# Side-chain swaps in a minibinder for a DUF4365 protein

The target is a DUF4365 domain-containing protein from Planctomycetia.

Target sequence: MTEDAIARLMEDRARALAAIILTRRGDLTISETSQEAGLDFHVTIAREDKPMRLIFGVLIKGIPSPLTIEQADRVLGPTMGQFQGMRKFTYPVCLFFFTLREDQAFFSWLAEPALIGDAPKLVHHREPHCVQLTDELLGRVVDRIVGWYDAVEAVLIV

Starting minibinder: MSLKEELKAVYKELVRIFKEVKRMERAGLEETDAYKKVKKEFDEIREEYWVIYQELFREIFMN

Predicted structure:
Amino acid sequence: MTEDAIARLMEDRARALAAIILTRRGDLTISETSQEAGLDFHVTIAREDKPMRLIFGVLIKGIPSPLTIEQADRVLGPTMGQFQGMRKFTYPVCLFFFTLREDQAFFSWLAEPALIGDAPKLVHHREPHCVQLTDELLGRVVDRIVGWYDAVEAVLIV
Amino acid sequence: MSLKEELKAVYKELVRIFKEVKRMERAGLEETDAYKKVKKEFDEIREEYWVIYQELFREIFMN
């Protein structure tokens, strides 16, 4: 098996792990992005009272070996620098990072939804700040994204 | 027309069609051809909204 084939298998496994985590929630729908976006997934959040799309992007990385959080930040630093040099996003974007032998999962924002005062912002990070990715964290992430879209809607429509 | 005015106009259409979709769903009409047509129109308007939203977002929030 070639080095490129091994890398593709590891990417496929990381994407599968991400899909499992995301689909544990009944309110998320995953679509695979075109390669043009540079992201692995677009995720749509379903809310019964919201007619528009509530979307966030997910970049997915995986390696075989276990890491500490500090090591995860160092591994991801060059990737995030490259993304911020290439593109600014108009929607929240995060990174899911997996260690494939130990089932560790890490989360970091690429384009972080923030409220400064009441004004919505997207903070595009040049450096990762990894935390453990848990179902509980994902729930808070989703709620924060929806709240951010509410604030954007208030500026753009109301 | 400005992008903001355009987004507001599409938003009004989106809300209108969304209410129709929900009315039909509450009435149990999901399997009808009429529902499928309305749902397709909703999906198209929602995509139009998304495109304008991204353009306006870049104009207002990005330097």

All structures and binding effects here are computed, and would need experiments to confirm them.

## L14Y

Q: Is the L14Y variant predicted to bind better than the starting design?

A: No, it is predicted to be far worse. In the binder's first helix, Leu14 rests against target Pro51 and Met52. Tyrosine keeps both contacts and adds a hydrogen bond to the Pro51 backbone, but binder Phe42 and Arg46 lose contacts with that loop, and binder Lys22 loses its salt bridge to target Glu48. The larger ring may crowd its neighbours.

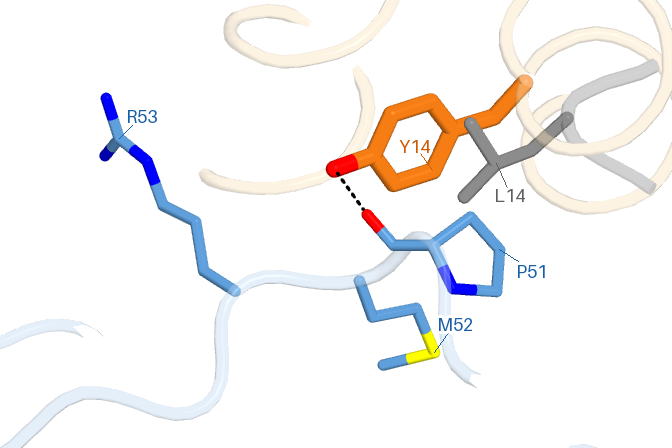
L14Y, with the old side chain in gray, the new one in orange, and target Pro51, Met52 and Arg53 in blue. These views use one predicted model apiece and draw its polar contacts as dashes; the discussion ignores those that don't recur across predictions.

## M62F

Q: Which is expected to bind more tightly, M62F or the starting design?

A: Neither; they look equivalent. Met62, in the binder's tail, touches target Lys88, and phenylalanine extends that contact to Phe89 and Thr90. The wider footprint brings no clear benefit, so methionine stays.

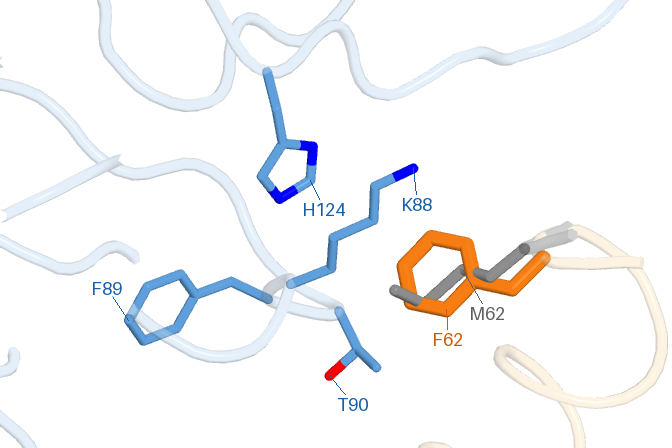
M62F beside target Lys88, Phe89 and Thr90.

## L7K, R46Y and L56W

Q: Is binding lost with L7K, R46Y and L56W?

A: Yes, predicted binding declines. Binder Leu7 only grazes the target's C-terminal end, whereas lysine hydrogen-bonds to its backbone. In the second helix, Tyr46 replaces a like-charge pairing with target Arg53 by a backbone hydrogen bond, and Trp56 reaches target Val155 as well as Leu156. However, binder positions 11, 14 and 46 all lose target Met52, which may outweigh the new bonds.

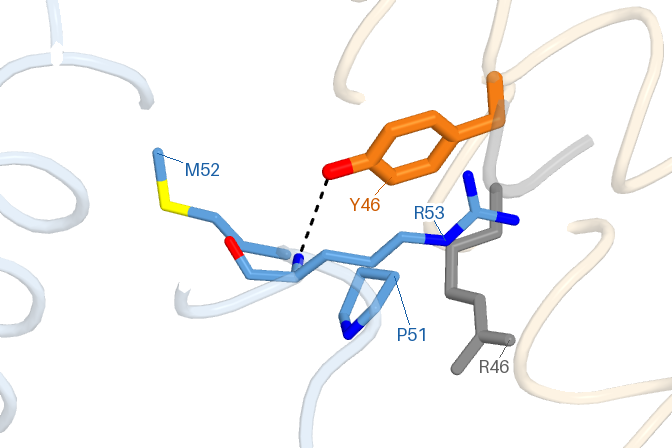
R46Y beside target Pro51, Met52 and Arg53.

## Y11L, F42T and F57L

Q: Do Y11L, F42T and F57L leave binding intact?

A: No, they are predicted to impair it severely. Three aromatic rings go at once: binder position 11 loses target Met52, position 42 loses Pro51, and position 57 loses Leu122, Trp148 and Val152. The smaller side chains probably leave too much nonpolar surface uncovered, though this design cannot apportion the damage.

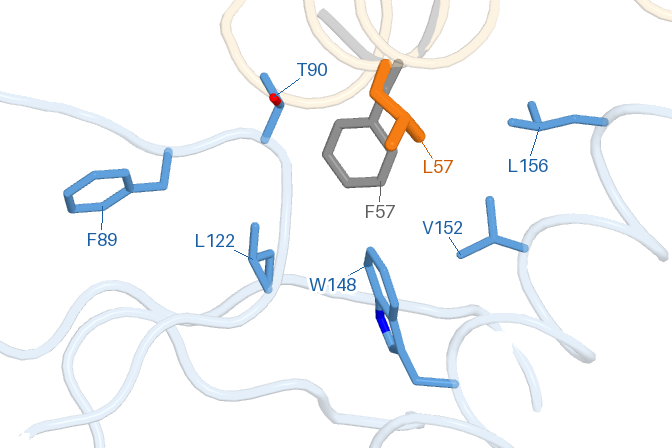
F57L among target Thr90, Leu122, Trp148 and Val152.

## K4Y, K8F and F57V

Q: Are K4Y, K8F and F57V expected to improve, impair or maintain binding?

A: They likely impair it, by a wide margin. Early in the binder's first helix, Tyr4 lacks the lysine's hydrogen bond to the backbone of target Val155, and Phe8 gives up target Ile157. In the second helix, Val57 still touches target Thr90 and Trp148 but falls short of Leu122 and Val152. Any of these losses could contribute.

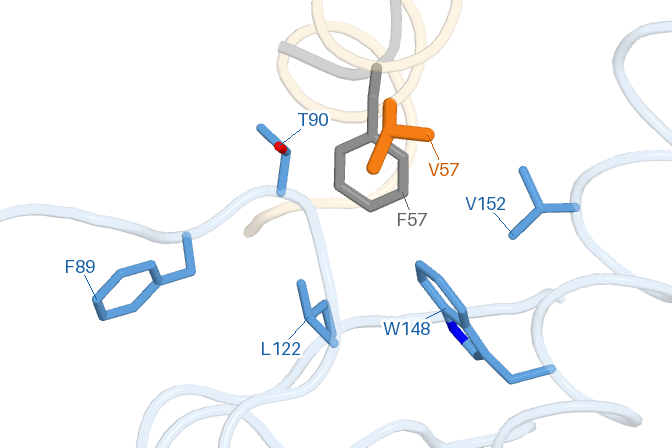
F57V among target Thr90, Leu122, Trp148 and Val152.

## L14F, R46M and W50Y

Q: Is the variant with L14F, R46M and W50Y predicted to be the better binder?

A: No, it is predicted to be much worse. Binder Phe14 keeps the leucine's partners, but Met46 only brushes the target loop that arginine lay against. Binder Trp50 covers target Arg53, Ile55 and Tyr91, while the smaller tyrosine reaches only Arg53. Binder Glu47 also loses its salt bridge. Thinner packing in the middle of the interface is a plausible cause.

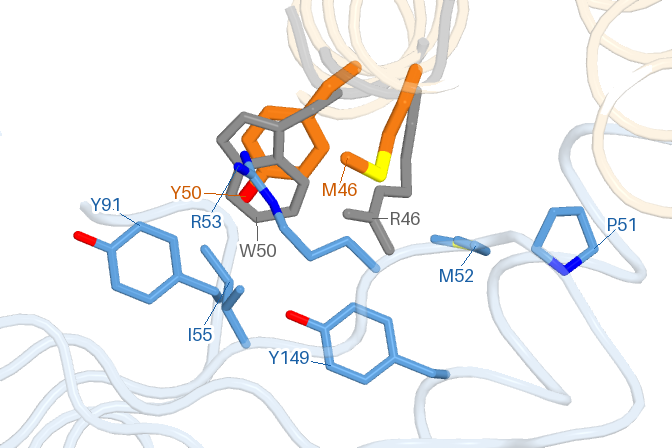
W50Y and R46M near target Met52, Arg53, Ile55 and Tyr91.

## Y49F

Q: Which should bind more tightly, Y49F or the starting design?

A: The starting design is predicted to. Removing the hydroxyl from this second-helix residue leaves its contacts with target Met52 and Ile157 in place. Nearby, though, binder Tyr11 and Leu14 lose Met52, and binder Phe42 loses target Pro51. The effect may be indirect, since the ring's own contacts do not explain it.

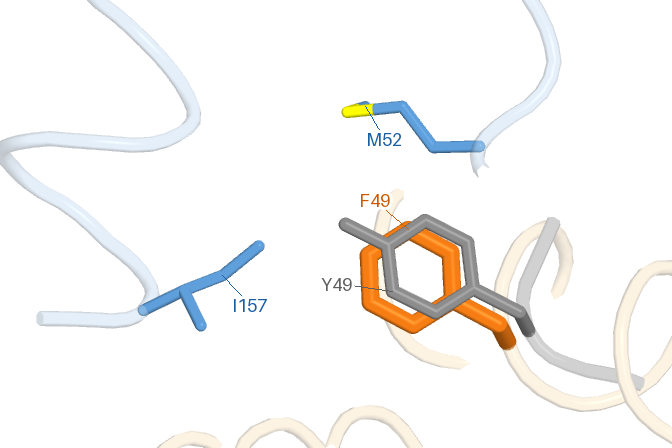
Y49F beside target Met52 and Ile157.

## F57L

Q: Is binding lost with F57L alone?

A: Yes, modelled binding declines. Binder Phe57 sits among target Thr90, Leu122, Trp148 and Val152, and leucine retains only Thr90. Binder Phe61 also parts from target Pro120. With the swap isolated, hydrophobic character alone looks insufficient: this patch seems to need the reach and broad face of a ring.

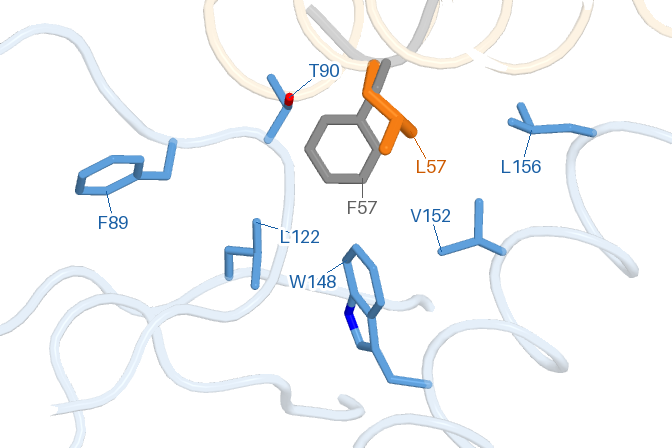
F57L with target Thr90, Leu122, Trp148 and Val152.

## F18W

Q: Does F18W leave binding intact?

A: Yes, and it is predicted to improve it. In the binder's first helix, Phe18 lies along target Asp49, Lys50 and Pro51. Tryptophan rests on Asp49 and Pro51, while the salt bridge from binder Lys22 to target Glu48 disappears. A broader, more polar ring may suit this charged loop, but the contacts offer no clear explanation. This becomes the best design so far.

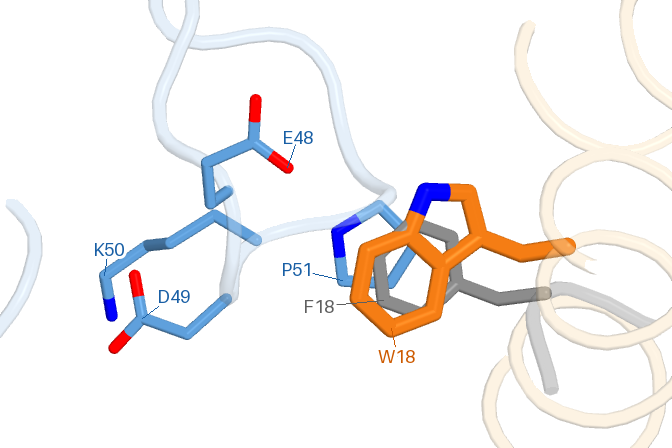
F18W along target Glu48, Asp49, Lys50 and Pro51.

## V15W, Y53W and L56A

Q: Is adding V15W, Y53W and L56A expected to improve, impair or maintain binding?

A: It likely improves it. Binder Val15 hardly reaches target Pro51, whereas tryptophan lies against both Lys50 and Pro51. Binder Trp53 keeps the tyrosine's contacts with target Tyr149, Val152 and Leu156 and adds Trp148. Binder Ala56 still touches Leu156, and binder Tyr11 gains a hydrogen bond to target Glu153.

The small alanine may make room for the ring one helical turn away, but no swap can be credited alone. All three join F18W in the best design so far.

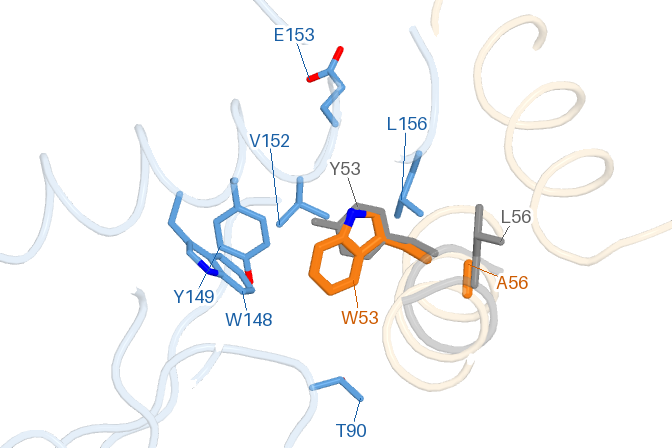
Y53W and L56A facing target Trp148, Tyr149, Val152 and Leu156.

## K4A, Y11L and F42I

Q: Are K4A, Y11L and F42I predicted to make a better binder?

A: No, a worse one is predicted. Binder Ala4 loses the lysine's hold on target Val155 and Leu156, and Ile42 loses target Pro51. Binder Leu11 touches only Leu156, giving up the tyrosine's contacts with target Met52 and Ile157 and its hydrogen bond to Glu153. Binder Trp15 picks up a bond to Glu153, apparently without making up the difference.

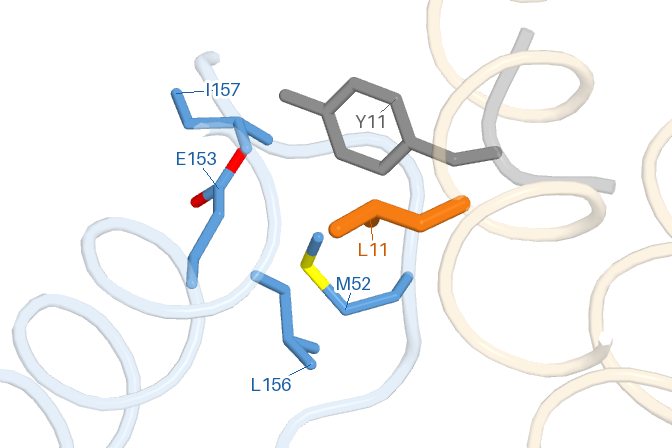
Y11L near target Met52, Glu153, Leu156 and Ile157.

## A56P

Q: Between A56P and the best design so far, which is modelled to bind more tightly?

A: The best design so far, by a long way. Binder Ala56 touches target Leu156, while proline makes no lasting contact. Proline lacks the backbone hydrogen a helix relies on, so it probably distorts the second helix. The first helix is affected too, as binder Lys4 releases target Val155 and Leu156.

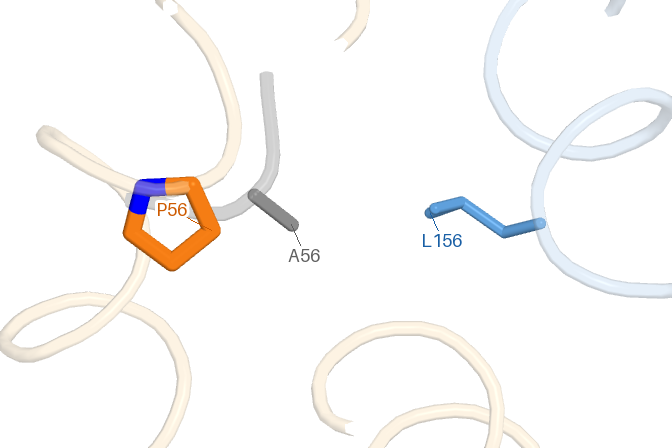
A56P beside target Leu156.

## L7H, L14Y and R58N

Q: Is binding lost with L7H, L14Y and R58N?

A: Yes, it is predicted to decline. Binder His7 keeps target Leu156 but loses Ile157. Binder Asn58 only skims target Thr90, where arginine lay against Arg87 and Thr90 and bonded to the Lys88 backbone. Binder Tyr14 again bonds to the backbone of target Pro51 while binder Arg46 loses target Met52. Its earlier result makes L14Y a suspect, though the other swaps may share the cost.

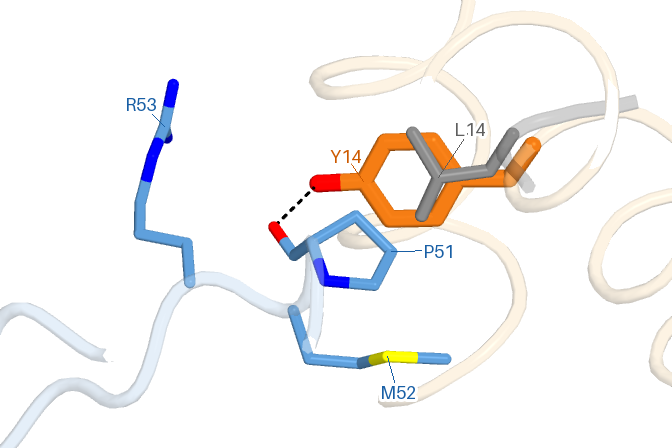
L14Y against target Pro51, Met52 and Arg53.

## E47S

Q: Does E47S leave binding intact?

A: Yes, predicted binding is essentially untouched. Glu47, in the binder's second helix, forms a salt bridge with target Arg53, which serine scarcely reaches. The bridge seems to add little, perhaps because water competes for both charges. With nothing gained, glutamate stays.

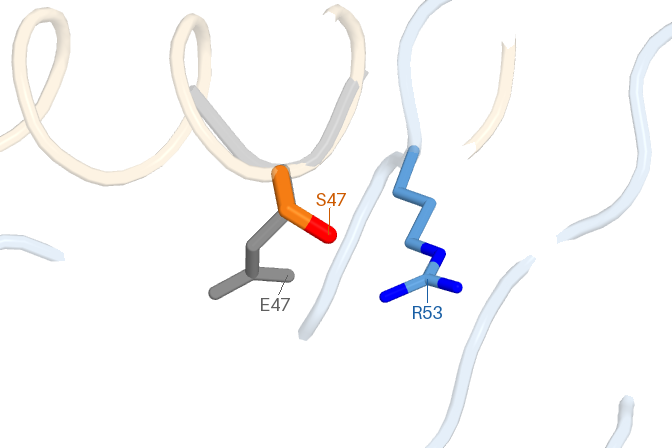
E47S beside target Arg53.

## K4L, W15L and W53S

Q: Are K4L, W15L and W53S expected to improve, impair or maintain binding?

A: They likely impair it. Binder Leu4 cannot make the lysine's hydrogen bond to target Val155, and Leu15 retains only a glancing contact with target Pro51. Binder Ser53 abandons the whole patch of target Trp148, Tyr149, Val152 and Leu156. Losing that ring looks the most costly, although the swaps are not tested separately.

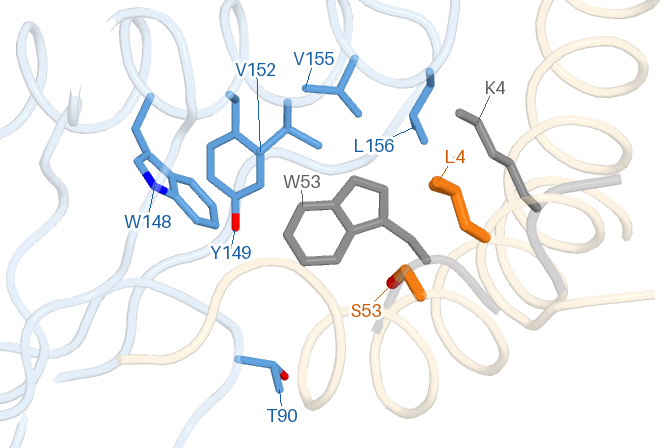
W53S and K4L near target Trp148, Tyr149, Val152, Val155 and Leu156.

## I60V

Q: Is the I60V variant predicted to be the better binder?

A: No, it is predicted to be comparable. Near the end of the binder's second helix, isoleucine and valine both touch target Leu156. The extra carbon appears dispensable, but removing it offers no advantage, so Ile60 remains.

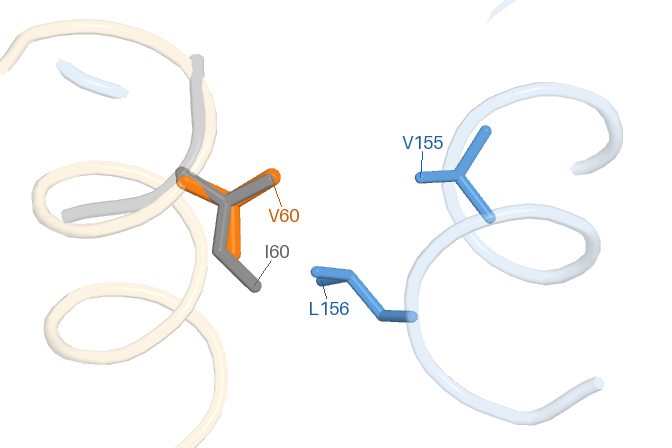
I60V beside target Val155 and Leu156.

## K4N, F57L and R58K

Q: Which should bind more tightly, the variant with K4N, F57L and R58K or the best design so far?

A: The prediction favors the best design so far. Binder Asn4 shifts the backbone hydrogen bond from target Val155 to Leu156. Binder Leu57 loses target Leu122 and Trp148, and Lys58 keeps only target Thr90 of the arginine's partners. The decline agrees with F57L alone, though the other two swaps may also matter.

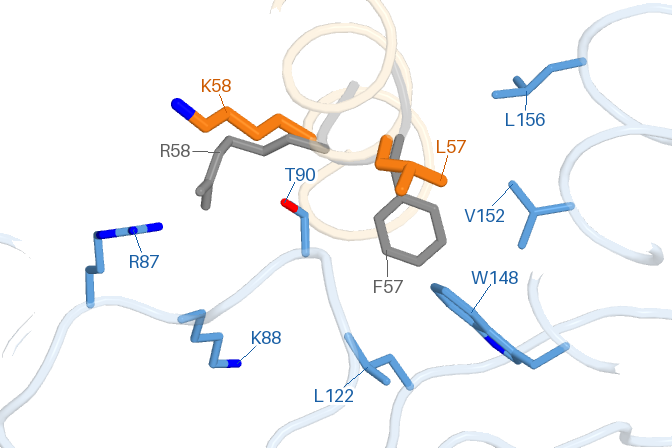
F57L and R58K near target Arg87, Lys88, Thr90, Leu122 and Trp148.

## W15V, D43L and W53F

Q: Is binding lost with W15V, D43L and W53F?

A: No, it is predicted to be preserved. Binder Val15 largely withdraws from target Lys50 and Pro51, and position 43 makes no stable contact as either residue. Binder Phe53 loses target Trp148 but still covers Tyr149, Val152 and Leu156. The bond from binder Tyr11 to target Glu153 also goes.

Set beside the design containing W53S, this suggests that keeping a ring at position 53 matters more than keeping either tryptophan. These swaps are not carried forward.

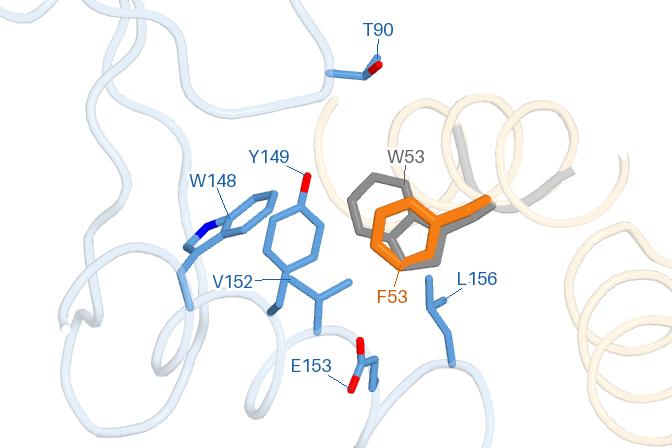
W53F facing target Trp148, Tyr149, Val152 and Leu156.

## The final design: V15W, F18W, Y53W and L56A

The best design overall carries these four swaps. It is predicted to bind better than the start, and its interface is modelled with confidence.

Final sequence: MSLKEELKAVYKELWRIWKEVKRMERAGLEETDAYKKVKKEFDEIREEYWVIWQEAFREIFMN

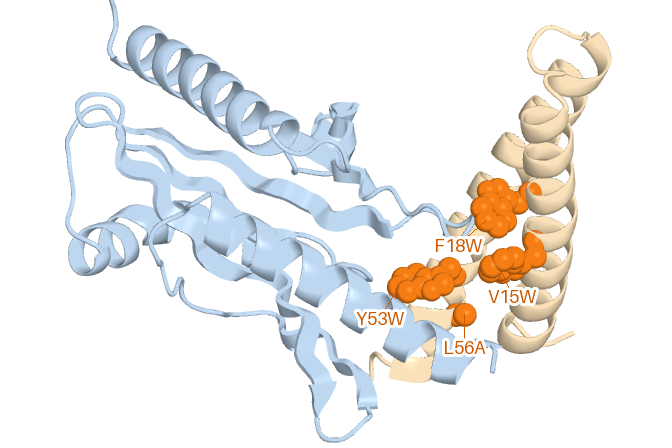
The final complex, with the target in pale blue, the binder in pale orange, and V15W, F18W, Y53W and L56A as orange spheres.

## What this target wants from a binder

The predictions favor broad nonpolar packing on two target regions. The first is the C-terminal helix, from Trp148 to Ile157, with neighbouring Thr90 and Leu122. Here the binder does best with phenylalanine at 57 and an aromatic ring at 53, accompanied by alanine at 56. The second is the loop from Glu48 to Arg53, where the favored binder residues are tryptophan at 18, leucine at 14 and tyrosine at 49.

The predictions also support keeping the binder's aromatic Tyr11, Phe42 and Trp50, and the long Lys4 and Arg58, which hydrogen-bond to the target backbone. That evidence comes only from combined swaps. Binder positions 47, 60 and 62 each tolerate the one alternative tried.

They disfavor smaller aliphatic residues at 57, proline at 56, tyrosine at 14 and the removal of several rings together. Above all, they favor preserving the packing around target Pro51 and Met52, since designs that trade it for new hydrogen bonds are repeatedly predicted to bind less well.